# Designing a minibinder against acylphosphatase

Target, acylphosphatase: MKSCVHVIITGRVQGVWFRASTKQKAKQLKLDGWVRNNPDGNVEAVFEGDESLIKEMLKWCHSGPPLAKVTNVEVNYEEPSNGFDGFFIK

Starting binder: QRRRKRRAREAIRLLRKLKRKHKDDDDAVEFLIPLEEHFRYQGDEKLADAFVKFVKKHNGKITIKQAVALFAKNAKGKLGKAIRQAFQ

Every structure and binding outcome here came from prediction, and nothing was measured.

## Helices 2 and 5 around target W17

In the first candidate, the binder mutations I33→Y and I83→S sharply lowered predicted binding relative to the reference, the best design so far and at this point the starting one. No reliable complex emerged. I33 had only grazed target G15, whereas I83 had packed against target W17, a greasy contact that a small, polar serine would be expected to weaken.

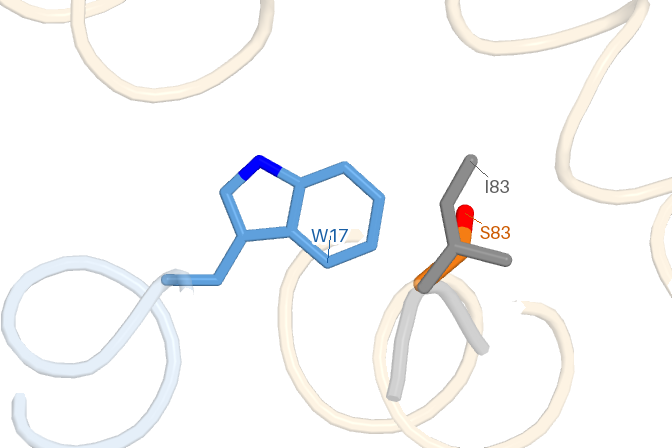
Binder I83→S beside target W17, with the old side chain gray, the new one orange and target residues blue. The close-ups each come from a single predicted structure, whose polar contacts are dashed; the text counts only contacts that most of the models share.

The A82→W, Q85→I variant was predicted to be far less able to bind, and could not be placed with confidence. A82 had nestled against target W17, P66 and L67, where a tryptophan may not fit. Q85 had only brushed the target.

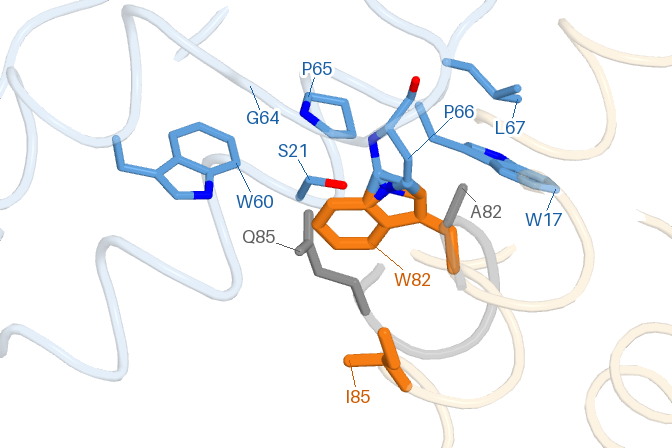
A82→W and Q85→I with target W17, S21, W60, P66 and L67.

I33→M with K78→Q was expected to impair binding severely, and left no dependable pose. I33 had made only glancing contact with target G15, and K78 with target P66 and L67, so the contacts do not explain so large a loss.

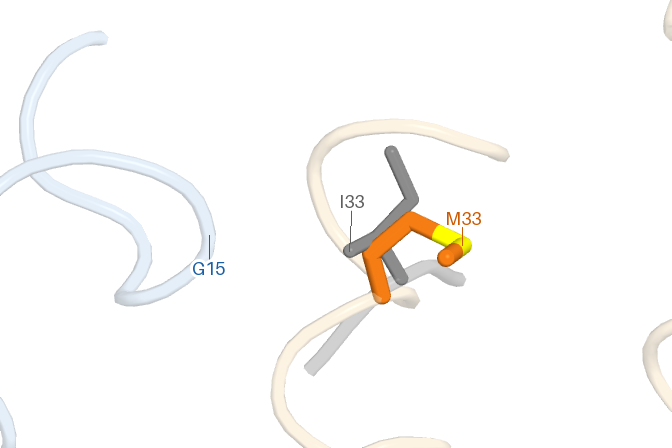
I33→M next to target G15.

Against the reference, the F31→A, F87→N variant lost heavily on predicted affinity and docked unconvincingly. Both phenylalanines had lain against target W17, with F87 also reaching target A20. Removing both rings presumably stripped away much of the tryptophan's hydrophobic cover.

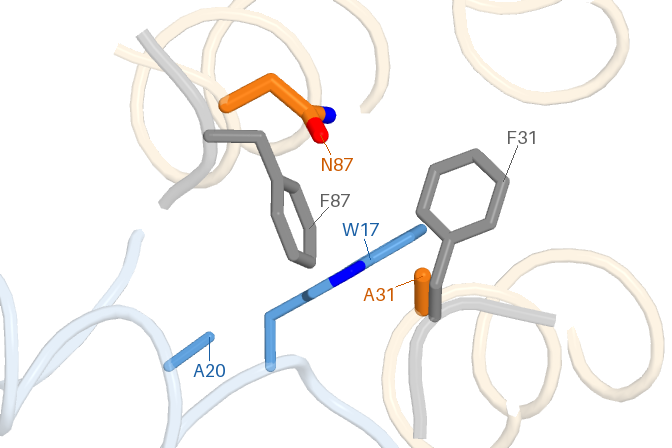
F31→A and F87→N with target W17 and A20.

## The acidic positions of helix 2 and the face of helix 5

Here E30→M and I83→Y greatly lowered modelled binding, and the pose became uncertain. E30 had formed a salt bridge with target R19 and a backbone hydrogen bond with target W17. Methionine cannot supply the charge, and tyrosine may have been too bulky for I83's place beside W17.

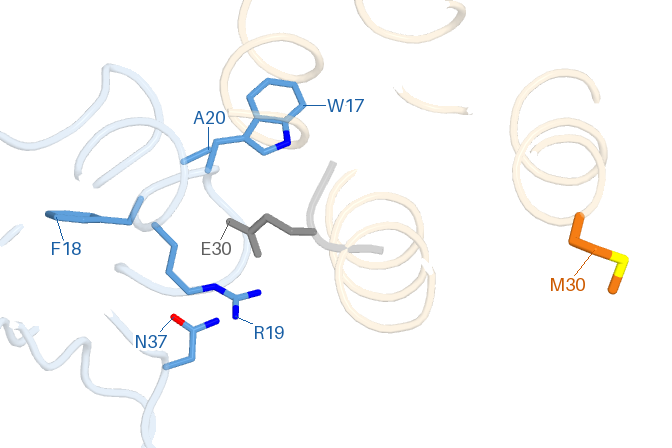
E30→M laid onto the reference pose, near target W17 and R19.

The E30→R, A82→K variant was expected to leave the binder much less able to bind, with no trustworthy complex. Arginine would face target R19 with a like charge, and lysine would push a long, charged chain into alanine's nonpolar niche. Either could have been enough.

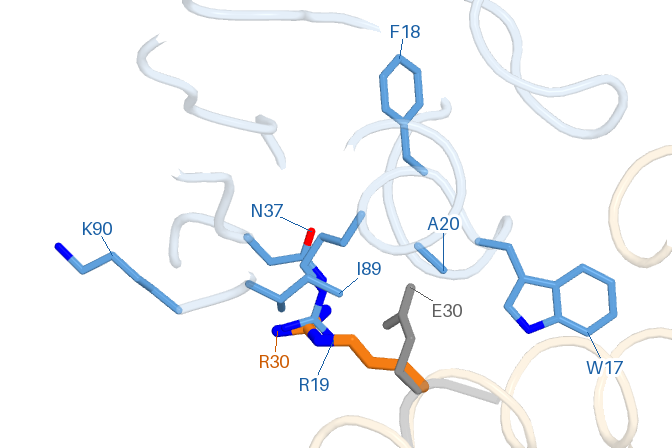
E30→R superposed on the reference pose, near target W17 and R19.

E37→Q with A82→E did severe harm to computed binding, and no clear docking was found. Glutamine gave up the charge behind E37's salt bridge to target R12. Glutamate at 82 would sit among target W17, P66 and L67, which offer no countercharge.

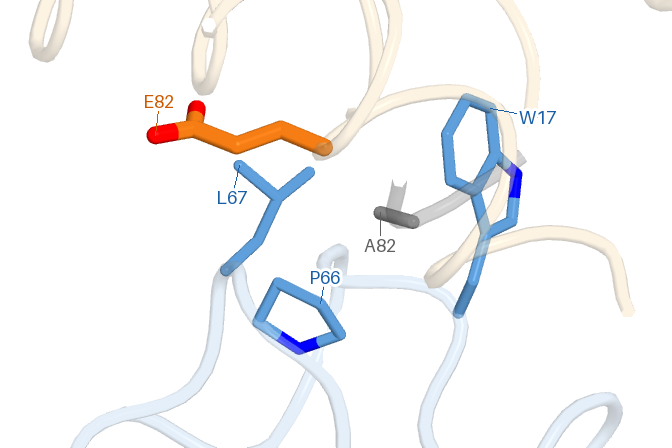
A82→E laid onto the reference pose, among target W17, P66 and L67.

The E37→S, Q85→H variant lost to the reference on predicted affinity, plainly though less drastically. S37 dropped the bridge to target R12 and found no lasting partner. H85 touched more than glutamine had, packing against target S21, W60, P65 and P66 and making a backbone hydrogen bond with Q24. A fuller set of contacts did not make a better design.

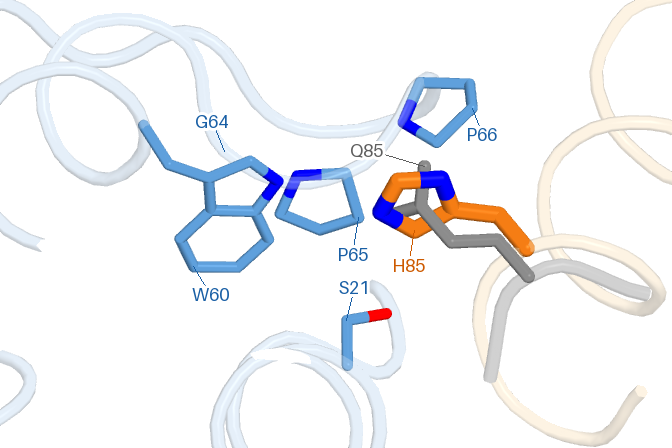
Q85→H with target S21, W60, P65 and P66.

## Helix 5 along the target's helix and proline loop

Here K78→F and A86→S cut predicted binding steeply and left the binder without a secure pose. A86 had rested on target A20 and S21, where a hydroxyl might be awkward to bury. K78 had been peripheral, but the effect of a ring there could not be separated out.

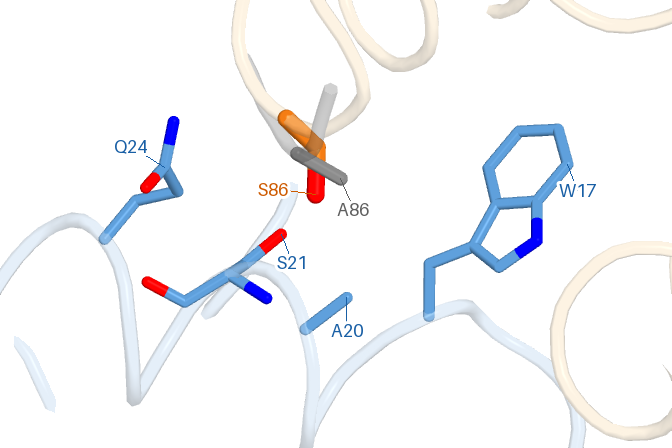
A86→S laid onto the reference pose, by target W17, A20, S21 and Q24.

The L79→Y, A86→I variant was predicted to bind far more poorly, and its placement was unreliable. L79 had packed against target W17, and A86 against the target helix just beyond it. Both replacements added bulk, which may have held the surfaces apart.

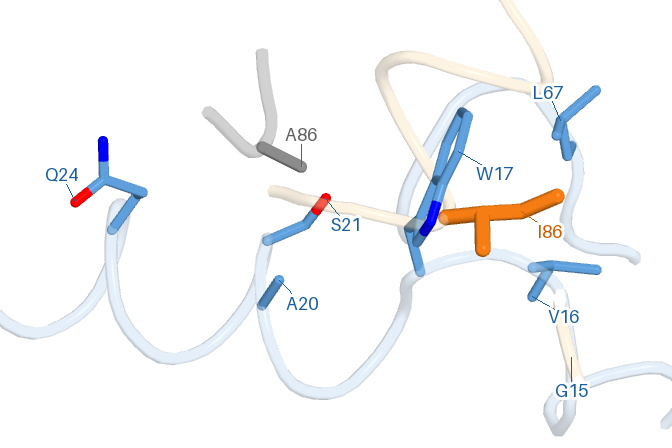
A86→I superposed on the reference pose, by target W17, A20, S21 and Q24.

E37→S with K81→E was predicted to improve binding, and this candidate became the reference. S37 again made no lasting contact, so the bridge to target R12 was dispensable in this setting. E81 lay against target P66 just as lysine had. Since E37→S had fared worse alongside Q85→H, its partner mutation evidently mattered, though the contacts do not show why glutamate should help.

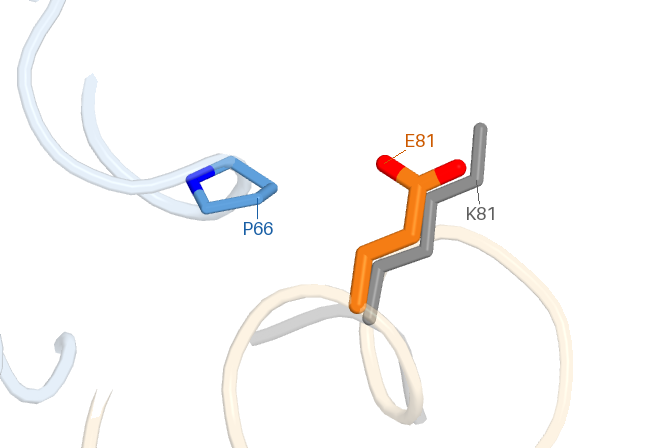
K81→E against target P66.

Against the new reference, the L79→Y, A82→V variant lost badly on computed affinity, with no credible complex. Both original residues had touched target W17. Even valine may have overfilled position 82, but L79→Y had already appeared in a heavy loss and could equally have been responsible.

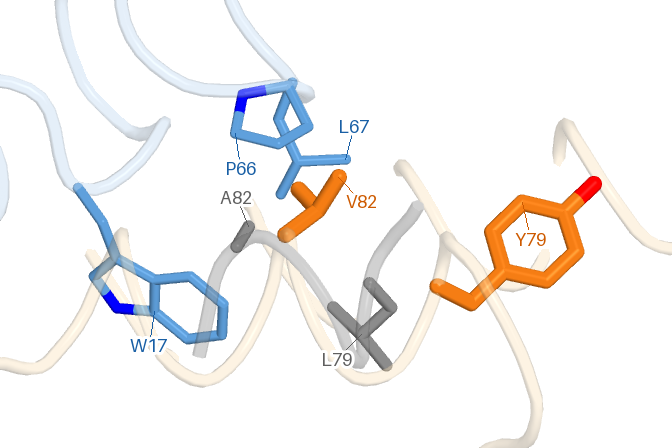
L79→Y and A82→V laid onto the reference pose, with target W17, P66 and L67.

Here F31→K and A82→G lowered predicted binding dramatically, and the docking was unresolved. Lysine replaced an aromatic ring on target W17 with a flexible, charged chain, while glycine removed the methyl group that had met W17, P66 and L67. The loss of the ring seemed the greater chemical disruption.

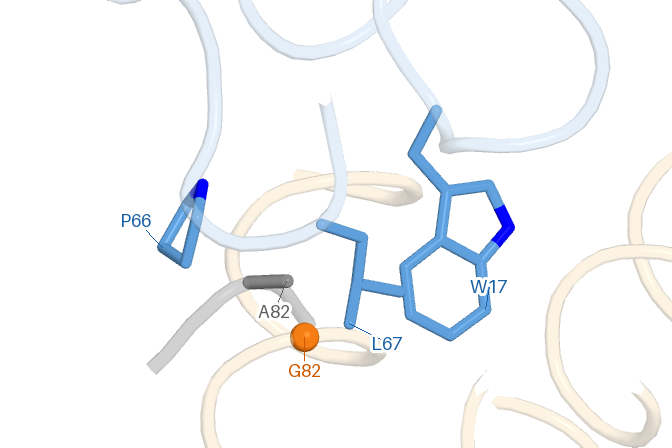
A82→G laid onto the reference pose, near target W17, P66 and L67.

The P34→N, A86→F variant was expected to be a much weaker binder and yielded no convincing pose. P34 had fitted against target G15, V16 and W17, a nonpolar contact that asparagine would mimic poorly. Phenylalanine at 86 would probably crowd target A20 and S21.

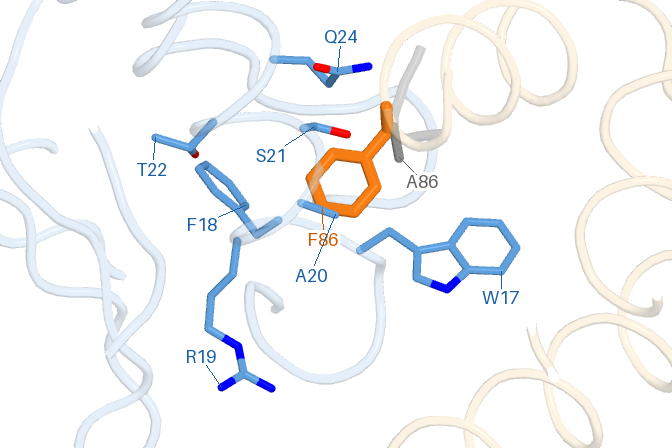
A86→F superposed on the reference pose, by target W17, A20, S21 and Q24.

A82→G with I83→V strengthened modelled binding, and both mutations were carried into the reference. G82 only skimmed target W17, S21 and P66, while V83 kept the packing on W17. Trimming both side chains may have let helix 5 settle more comfortably, though neither was tested alone. Glycine was thus tolerable at 82, which pointed to F31→K as the likelier cause of the earlier loss.

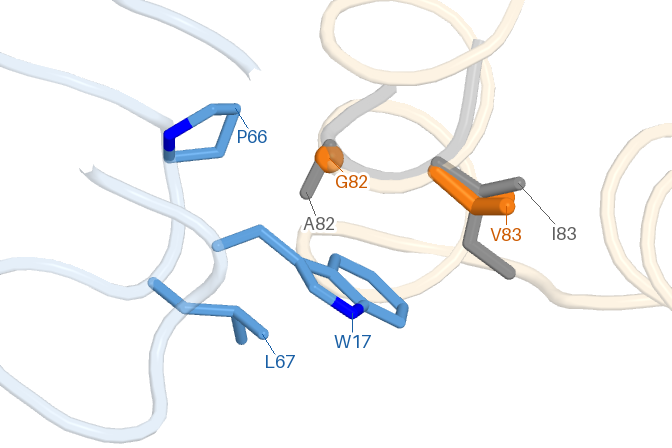
A82→G and I83→V with target W17, P66 and L67.

## Helix 2 and positions away from the target

Against the reference, the E30→D, A67→L variant won on predicted affinity and took its place. D30 kept the salt bridge to target R19 and the backbone hydrogen bond with target W17, but no longer packed against R19. Binder position 67, in helix 4, had no persistent target contact before or after. The shorter acid may have held the bridge more neatly, or leucine may have steadied the binder's fold.

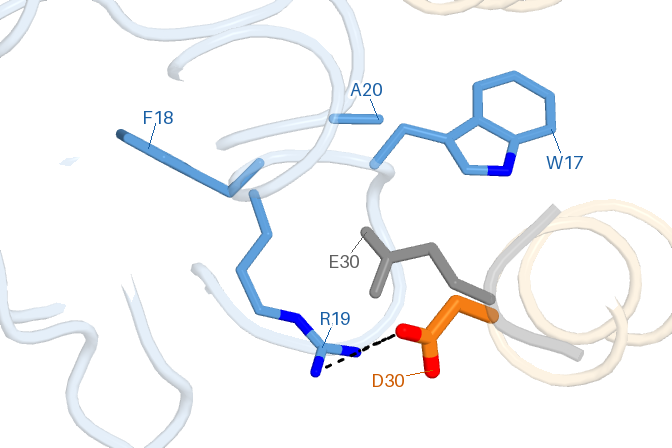
E30→D with target W17, F18, R19 and A20.

Here R4→E and I33→T kept modelled binding about steady, and neither was retained. Position 4, in helix 1, stayed clear of the target, and threonine lost only isoleucine's faint touch on target G15, which apparently mattered little.

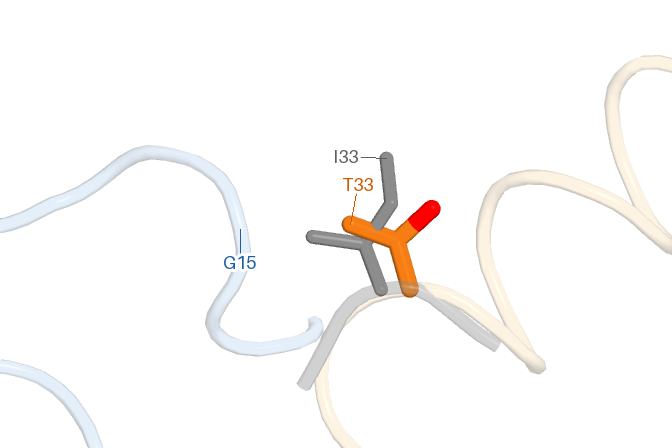
I33→T next to target G15.

## What the target wants from a binder

The best design combined E30→D, E37→S, A67→L, K81→E, A82→G and I83→V. It had a confidently modelled interface and was predicted to bind far better than the starting design.

Final binder: QRRRKRRAREAIRLLRKLKRKHKDDDDAVDFLIPLESHFRYQGDEKLADAFVKFVKKHNGKITIKQLVALFAKNAKGKLGEGVRQAFQ

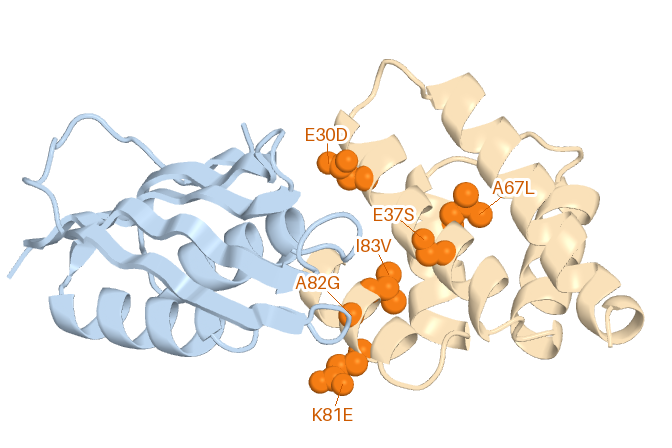
The final complex, with the target pale blue, the binder pale orange and the side chains changed from the start as orange spheres.

Above all, the predictions favored a hydrophobic cradle for target W17, built from binder F31, P34 and L35 on helix 2 and L79, V83, A86 and F87 on helix 5. Beside it they favored an acid at binder position 30, aspartate in the best design, to pair with target R19. At the rim, binder K78 and E81 lay against target P66 and Q85 hydrogen-bonded to target S21, while the salt bridge to target R12 could be given up.

They also favored small residues where helix 5 approached the target: glycine or alanine at 82, alanine at 86, and valine or isoleucine at 83. The changes to avoid were added bulk at 79, 82, 83 or 86, charge at 82, polar residues in the cradle, and loss of the aromatic rings or the acid at 30. Because mutations always came in pairs, these preferences are inferences from the overall pattern rather than verdicts on single residues.